Reading an antibody interface with a demethylase, side chain by side chain

Our starting design was an antibody Fv that sat against a demethylase, possibly just one domain of it, with loops from both chains spread over a surface of helices, strands and loops. Every structure and outcome here was computed, and none was tested at the bench.

The target sequence: MLEIDNNKEFKILRLNKQEILKIGGCGICDSCNKALSNDGFMICVLFSCYCEKCYQEWYKVAINHEEDREIEKDVYENIKSKIKT

The starting design: VH: QVQLVQSGAEVKKPGASVKVSCKAFGYTFTDYYMHWVRQAPGQGLEWVGWIHPGLGTTRYAQKFQGRVTMTRDTSISTAYMELSRLRSDDTAVYYCARGRHPRKSAFGSWGQGTMVTVSS VL: DIQMTQSPSSVSASVGDRVTIACQASQYNEFFLNWYQQRPGKAPQLLIYKASTLQSGVPSRFSGSGSGTDFTLTINSLQPEDFATYYCQQKWFGQYTFGGGTKLEIK

A model of the two together, with the target as the first chain:
Amino acid sequence: MLEIDNNKEFKILRLNKQEILKIGGCGICDSCNKALSNDGFMICVLFSCYCEKCYQEWYKVAINHEEDREIEKDVYENIKSKIKT
Amino acid sequence: QVQLVQSGAEVKKPGASVKVSCKAFGYTFTDYYMHWVRQAPGQGLEWVGWIHPGLGTTRYAQKFQGRVTMTRDTSISTAYMELSRLRSDDTAVYYCARGRHPRKSAFGSWGQGTMVTVSS
Amino acid sequence: DIQMTQSPSSVSASVGDRVTIACQASQYNEFFLNWYQQRPGKAPQLLIYKASTLQSGVPSRFSGSGSGTDFTLTINSLQPEDFATYYCQQKWFGQYTFGGGTKLEIK
């Protein structure tokens, strides 16, 4: 599990297939429906796992809203906890 | 005030296609995912998919993959759902719905619904 | 796939009663669990989001709670306008799933 720093302050986790399955994902991109050929990008504010291409497209237009920070933090901490057990 | 206004009822034969529109008012159309949800007569609610109007990207429920196409025209703040190869069990009211908040998936605003009837 | 089990499928009650509707998710997801009311012939309306937060304009007689995979909607002091069908709904990654609905009827 790799925490991805970004200048928009989103909570992003780069996860391998084992980690995605452990948290209840199914190994597909939640944007384009294609199978993940590599690691997935867990976008905690969306509770969604994207392929790299779909993550980059979303990131270009994404806006971080203050009212989202509490739920994003709760999702982020929950996912990290599930991976570490 | 957020408002979603849908196109009128449609009657179709099996094998045809239908395109339902949803015009958005009172918010920045490109900032919010637009969802489509259907309800067969006397049945529950079923999610069909979403479109991100800013990007034009889509995600469909597995059941509809290959038969549904969601599009939008940002110049008139309008989303579209097209369902092809219609069959009698596609008879339903089709709703557009916007999230309560851009990234929360609760559907806070709903269109009035569009009845699509598929009969021979 | 996420499964949502909603019970009962219908309930008869009188004005003034307290009614509780249950929803079970196959996965834990209190952050993205929502409740809707649908009156006959109308579009659904959001009542509760994030399991327990009331949507703006929803009367305080409605409440939601949840623990683990079990969630409830409670209506205290039932009013005539509350006779409707109620749906739970959740998001689990890319899946959006509704419960089967609970029809609340006047006794």
């Amino acid at each position: 599990m790799l925490e991805i720093d970004n200048n928009k302050e989103f909570k992003i986790l780069r996860l391998n297939k084992q980690e995605i399955l452990k948290i209840g994902g199914c190994g597909i991109c939640d944007s384009c429906n294609k199978a993940l050929s590599n690691d997935g990008f867990m976008i905690c504010v969306l509770f969604s796992c994207y392929c790299e291409k779909c993550y980059q497209e979303w990131y270009k237009v994404a806006i971080n809203h203050e009212e989202d920070r509490e739920i994003e933090k709760d999702v982020y901490e929950n996912i990290k906890s599930k991976i570490k057990t | 005030q957020v408002q979603l206004v849908q196109s009128g009822a449609e009657v179709k034969k099996p094998g045809a296609s239908v395109k339902v529109s949803c015009k958005a008012f009172g918010y920045t159309f490109t900032d919010y995912y637009m969802h489509w949800v259907r309800q067969a007569p006397g049945q529950g609610l079923e999610w069909v998919g979403w479109i991100h109007p800013g990007l034009g990207t889509t995600r469909y429920a597995q059941k509809f993959q290959g038969r549904v196409t969601m599009t939008r025209d940002t110049s008139i703040s309008t989303a579209y759902m097209e369902l092809s190869r219609l069959r009698s069990d596609d008879t339903a009211v089709y709703y557009c719905a916007r999230g309560r908040h851009p990234r929360k998936s609760a559907f806070g605003s709903w269109g009035q619904g569009t009845m699509v009837t598929v009969s021979s | 796939d996420i499964q949502m089990t909603q019970s009962p499928s219908s309930v008869s009650a009188s004005v003034g009663d307290r009614v509780t509707i249950a929803c079970q998710a196959s996965q834990y997801n209190e952050f993205f669990l929502n409740w809707y009311q649908q009156r006959p012939g109308k579009a659904p309306q959001l009542l509760i989001y994030k399991a327990s937060t009331l949507q703006s304009g929803v009367p305080s007689r409605f409440s939601g709670s949840g623990s683990g995979t079990d969630f409830t909607l409670t209506i205290n002091s039932l009013q005539p306008e509350d006779f409707a069908t109620y749906y739970c709904q959740q998001k689990w990654f890319g899946q959006y799933t509704f419960g089967g609905g609970t029809k609340l009827e006047i006794k």

Antibody residues carry the prefix H: for heavy or L: for light, and target residues carry none. Numbering runs sequentially along each chain, not by an antibody scheme.

The third heavy loop lay against V45, L46 and D68, while the second reached D30, N33 and V61. The light chain gathered aromatic rings around F47 and extended to the helix bearing I71 and V75. Each step altered the running best, initially this design, and was compared with it.

Step one was R to K at position H:103, in the third heavy loop. The arginine had rested against V45 and L46, hydrogen bonded to the I63 backbone and formed a salt bridge with D68. Lysine came out ahead in the prediction and was carried forward. It preserved those interactions, reached F10 and hydrogen bonded to H65, although elsewhere H:R59 lost its salt bridge to D30. Its slimmer tip may have fitted this partly hydrophobic site more easily.

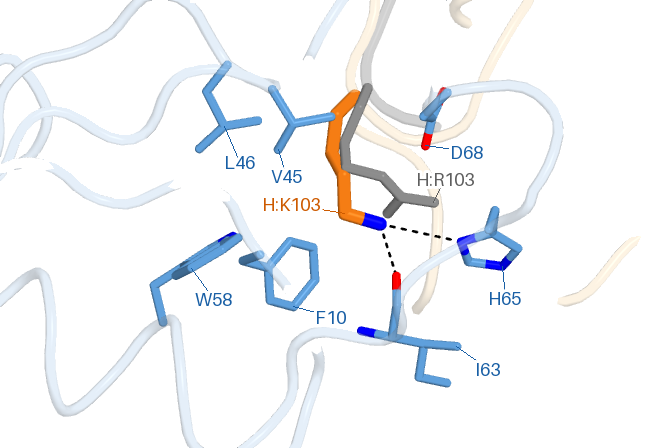
R to K at H:103, with the old side chain gray, the new one orange, and target residues including V45, L46, I63 and D68 blue. Here and below, any dashes link polar atoms that lie close in one sampled model; only those that persist from model to model count as bonds in the text.

Step two was R to W at position H:59, in the second heavy loop, where arginine lay along D30 and hydrogen bonded to its backbone and to N33. The variant was predicted to bind far worse and was set aside. It could not be placed reliably on the target, so there were no new contacts to read. A rigid indole probably could not stand in for a flexible hydrogen bond donor beside this polar loop.

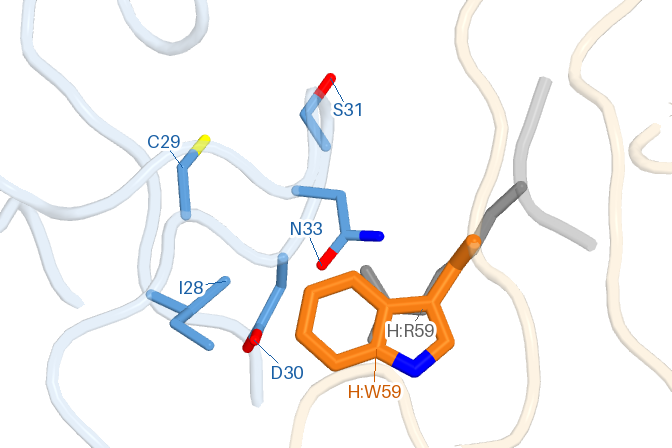
R to W at H:59, beside target residues C29, D30, S31 and N33.

Step three moved to the third light loop, with F to H at position L:93. The phenylalanine had nestled among I23, G24, G25, M42, F47 and C49. Histidine fell far behind in the prediction, leaving the running best unchanged. No dependable arrangement of the complex emerged. That patch offered mostly nonpolar side chains and glycine backbone, which would presumably repay a smaller, polar ring poorly for shedding its water.

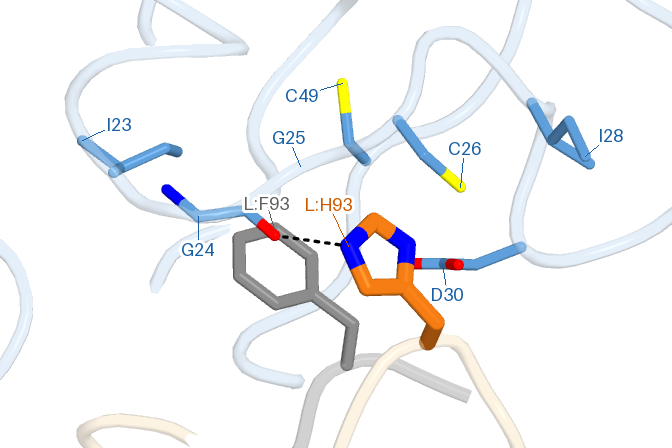
F to H at L:93, with target residues I23, G24, G25 and C49.

Step four was N to G at position L:29, a residue of the first light loop that only grazed F47. The modelled interaction got weaker, so asparagine stayed. Glycine made no lasting contact, and over in the heavy chain H:K103 lost its links to F10 and H65 and its salt bridge to D68, while H:R59 regained its bridge to D30. Glycine may have loosened the loop and shifted how the whole Fv sat.

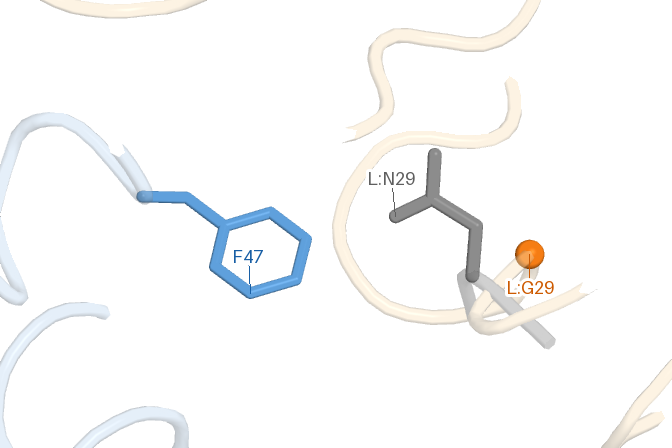
N to G at L:29, near target residue F47.

In the same loop, step five was F to N at position L:32, whose ring pressed against F47, I71 and V75. Predicted binding was much worse, and the mutation was dropped. The antibody's position on the target became uncertain. A short amide was likely a poor substitute for a ring that had spanned hydrophobic residues from both a strand and a helix.

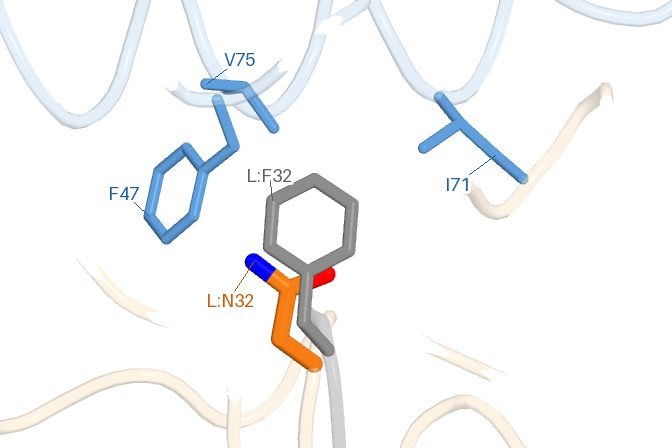
F to N at L:32, facing target residues F47, I71 and V75.

Step six was D to L at position H:31, in the first heavy loop, where aspartate just brushed I63 and H65. This came out behind in the prediction and was not kept. Leucine did settle against I63, but H:P102 lost contact with H65, and H:K103 with F10 and L46. The new contact at the rim seems to have come at the expense of the third heavy loop.

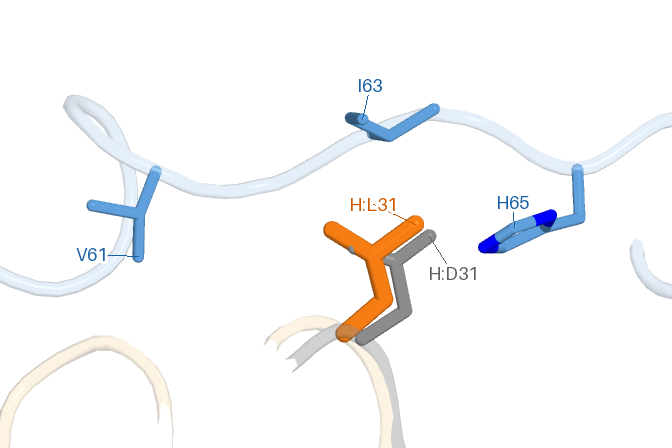
D to L at H:31, with target residues V61, I63 and H65.

Step seven was K to Y at position H:103. Lysine had touched F10, V45 and L46, hydrogen bonded to H65 and the I63 backbone, and paired with D68. With tyrosine the modelled interaction got stronger, giving a new running best. The ring held on to V45, L46 and the I63 backbone bond, but gave up the rest, salt bridge included. The contacts alone did not explain the gain. Perhaps a ring with a hydroxyl tip was less costly to bury there than a flexible, charged chain.

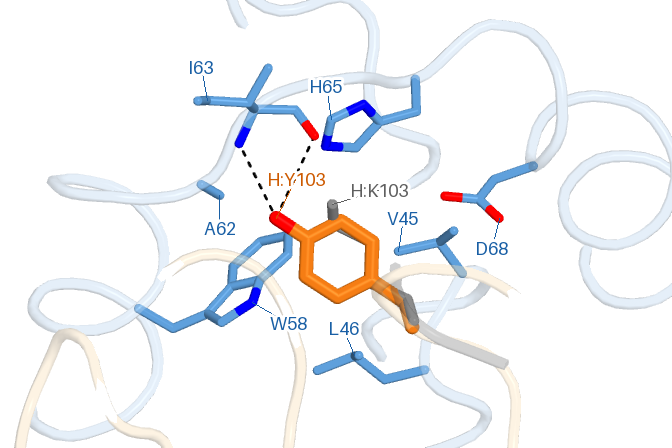
K to Y at H:103, among target residues V45, L46, W58, I63 and D68.

Step eight was Y to I at position H:33, in the first heavy loop. This tyrosine leaned on L46 and hydrogen bonded to Y50. The isoleucine variant was predicted to bind worse and was discarded. Its new side chain found no steady partner, and H:L55 slipped off E57. Being hydrophobic was apparently not enough without the reach and hydroxyl of tyrosine.

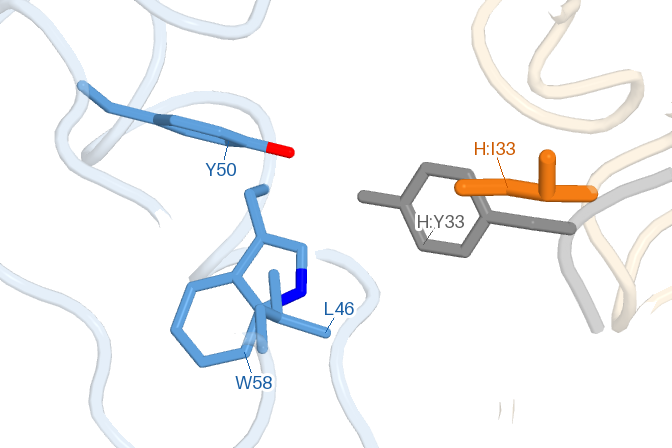
Y to I at H:33, with target residues L46, Y50 and W58.

Step nine was K to M at position L:91, in the third light loop. Lysine lay against F47 while hydrogen bonding to S48 and the L46 backbone. The modelled interaction became far weaker, and lysine was retained. Methionine still touched F47 but made neither hydrogen bond. Since the side chains are similar in shape, the comparison suggested that the amino group was what mattered.

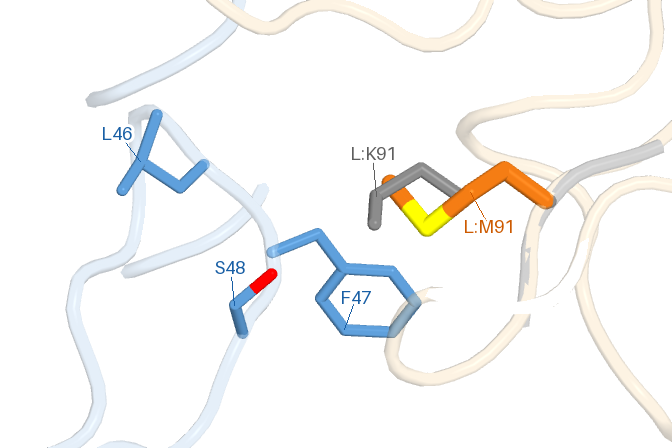
K to M at L:91, beside target residues L46, F47 and S48.

Further along that loop, step ten was G to K at position L:94, where glycine by then made only glancing contact with D30. Lysine came out far behind in the prediction and went no further. The complex had no trustworthy geometry. You might have expected a positive charge to suit a nearby aspartate, but there may have been no room for a side chain, or the loop may have needed a turn that glycine makes easily.

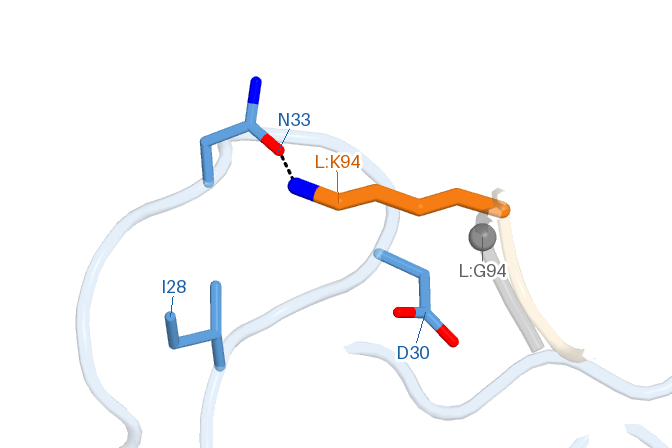
G to K at L:94, near target residues I28, D30 and N33.

Step eleven was H to T at position H:101, in the third heavy loop, where histidine rested on E67. The design was predicted to bind better and became the running best. Threonine stayed against E67 and added a hydrogen bond to D68, while H:Y103 gained contact with H65 and D68. A compact hydroxyl side chain plausibly let the loop settle against this acidic stretch, outweighing the loss of a salt bridge between L:K50 and D74.

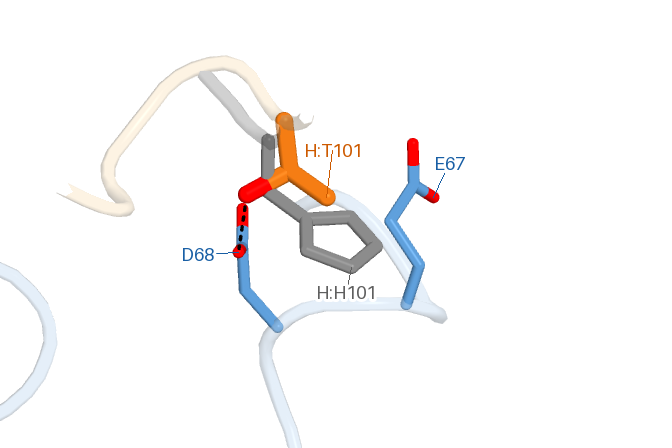
H to T at H:101, with target residues E67 and D68.

Step twelve combined two mutations in the second heavy loop, H to Y at position H:52 and G to A at position H:54. The histidine had scarcely reached V61, and the glycine had no regular contact. Together they came out ahead in the prediction, and both were carried forward. Tyrosine lay against W58 and V61, and alanine also met V61. Fuller cover of this hydrophobic helix face was the likely benefit, though neither mutation was tried alone.

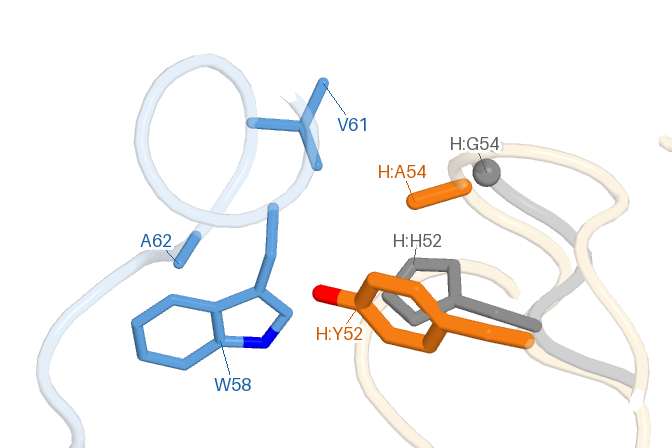
H to Y at H:52 and G to A at H:54, with target residues W58, V61 and A62.

Step thirteen was Q to D at position L:95, a residue of the third light loop that stood clear of the target. Predicted binding was about the same, so the running best kept glutamine. Aspartate made no steady contact either, and I71 merely traded L:K50 for L:F31 as a neighbour. The added charge was probably too far from the target to matter.

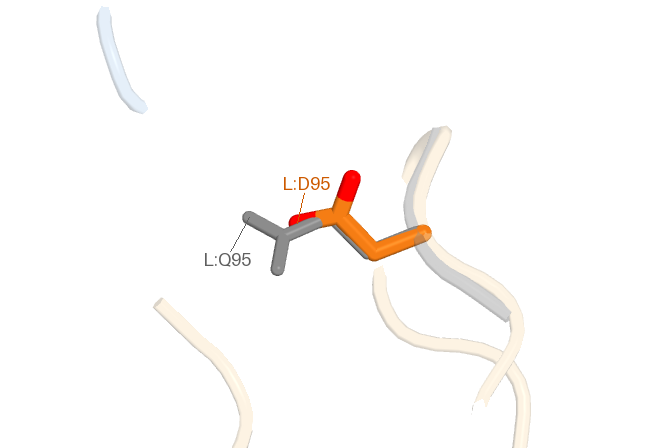
Q to D at L:95, with no target residue close enough to be drawn.

Step fourteen was Y to D at position H:33, where tyrosine still touched L46 and bonded to Y50. The modelled interaction weakened, and tyrosine stayed. Aspartate, like isoleucine, failed to engage the target, and H:K104 lost a hydrogen bond to the V45 backbone. With a nonpolar and a charged replacement both falling short, the length and hydroxyl of tyrosine looked more important than polarity alone.

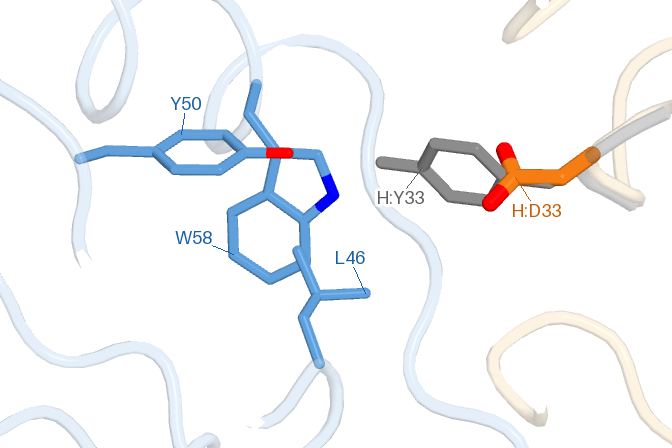
Y to D at H:33, with target residues L46, Y50 and W58.

Step fifteen was Y to I at position H:103. By then the tyrosine was surrounded by F10, V45, L46, W58, I63, H65 and D68, with a hydrogen bond to the I63 backbone and another from its own backbone to D68. Isoleucine was predicted to bind far worse and was not adopted. It touched V45, D68 and I71, without either bond. Arginine, lysine and tyrosine had all reached the I63 backbone, which suggested that this site favored a long side chain ending in a donor.

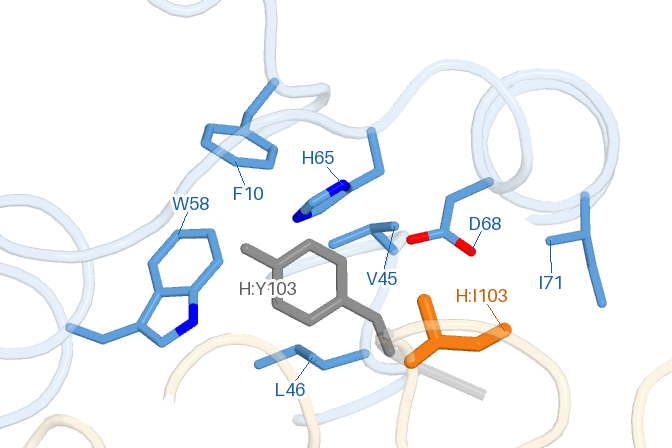
Y to I at H:103, among target residues F10, V45, L46, D68 and I71.

Step sixteen paired Y to L at position H:33 with L to N at position H:55. The tyrosine had engaged L46 and Y50, and the leucine had lain across E57 and V61. The pair finished far behind in the prediction, and neither was kept. H:L33 had no stable contact, and H:N55 held only V61. Losing the tyrosine probably contributed, as before, and thinner cover of the helix may have added to it, but their shares could not be separated.

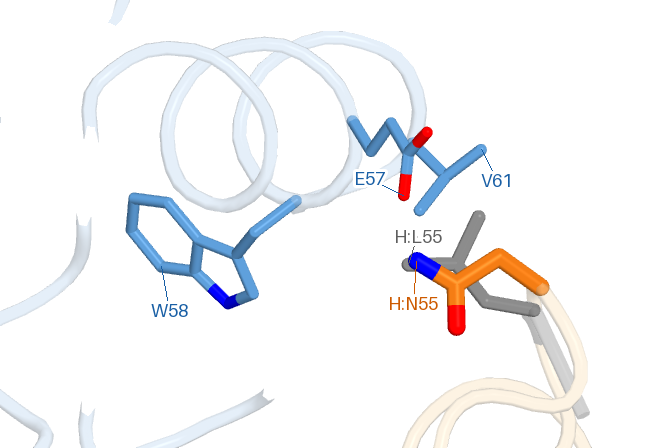
L to N at H:55, with target residues E57, W58 and V61.

Step seventeen was N to D at position L:29, where asparagine lightly brushed F47 and N78. The prediction came out about level, and the running best stood. Aspartate still grazed F47, and H:R59 picked up a hydrogen bond to the C29 backbone. Set beside the glycine result, this hinted that a side chain of about this shape supported the loop, charged or not.

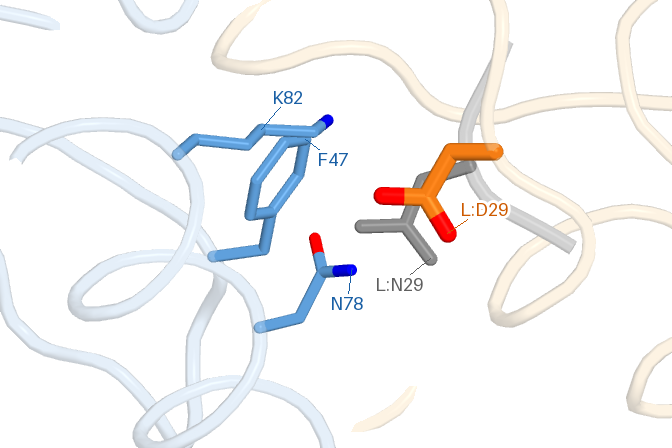
N to D at L:29, near target residues F47, N78 and K82.

The best design overall was therefore the one from step twelve, predicted to bind far better than the start. It differed only in the heavy chain, with H:Y52, H:A54, H:T101 and H:Y103.

Its sequence: VH: QVQLVQSGAEVKKPGASVKVSCKAFGYTFTDYYMHWVRQAPGQGLEWVGWIYPALGTTRYAQKFQGRVTMTRDTSISTAYMELSRLRSDDTAVYYCARGRTPYKSAFGSWGQGTMVTVSS VL: DIQMTQSPSSVSASVGDRVTIACQASQYNEFFLNWYQQRPGKAPQLLIYKASTLQSGVPSRFSGSGSGTDFTLTINSLQPEDFATYYCQQKWFGQYTFGGGTKLEIK

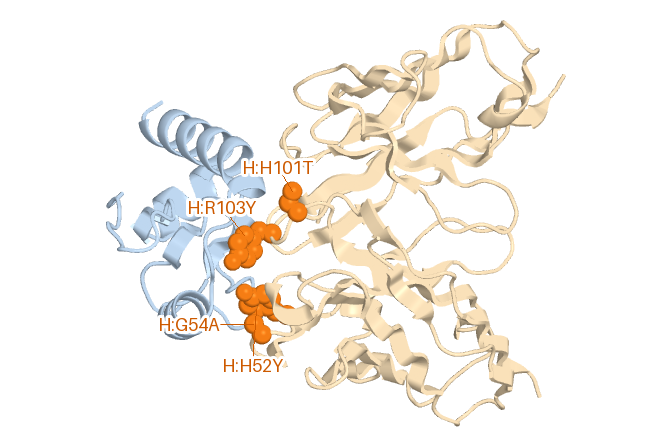
The whole final complex, with the target pale blue, the binder pale orange and the side chains that differ from the start as orange spheres.

So what did this target want from a binder? In the heavy chain, the predictions favored a long side chain at H:103 that could lie on V45 and L46 and donate a hydrogen bond to the I63 backbone, with tyrosine the best of those tried. They favored tyrosine at H:33 for L46 and Y50, a small hydroxyl side chain at H:101 beside E67 and D68, and arginine at H:59 beside D30 and N33. The helix face around W58 and V61 was best served by H:Y52 and H:A54 together, alongside H:L55.

In the light chain, the predictions favored phenylalanines at L:32 and L:93 around F47, lysine at L:91 for S48 and the L46 backbone, and glycine at L:94. Aspartate was tolerated at L:29 and L:95. They went against polar replacements for those phenylalanines, shorter side chains at H:33 or H:103, a bulky ring at H:59, removal of the amino group at L:91, lysine at L:94, glycine at L:29 and leucine at H:31. An extra salt bridge or hydrophobic contact was no guarantee of stronger predicted binding, and the safer guide was nonpolar cover combined with well placed hydrogen bonds.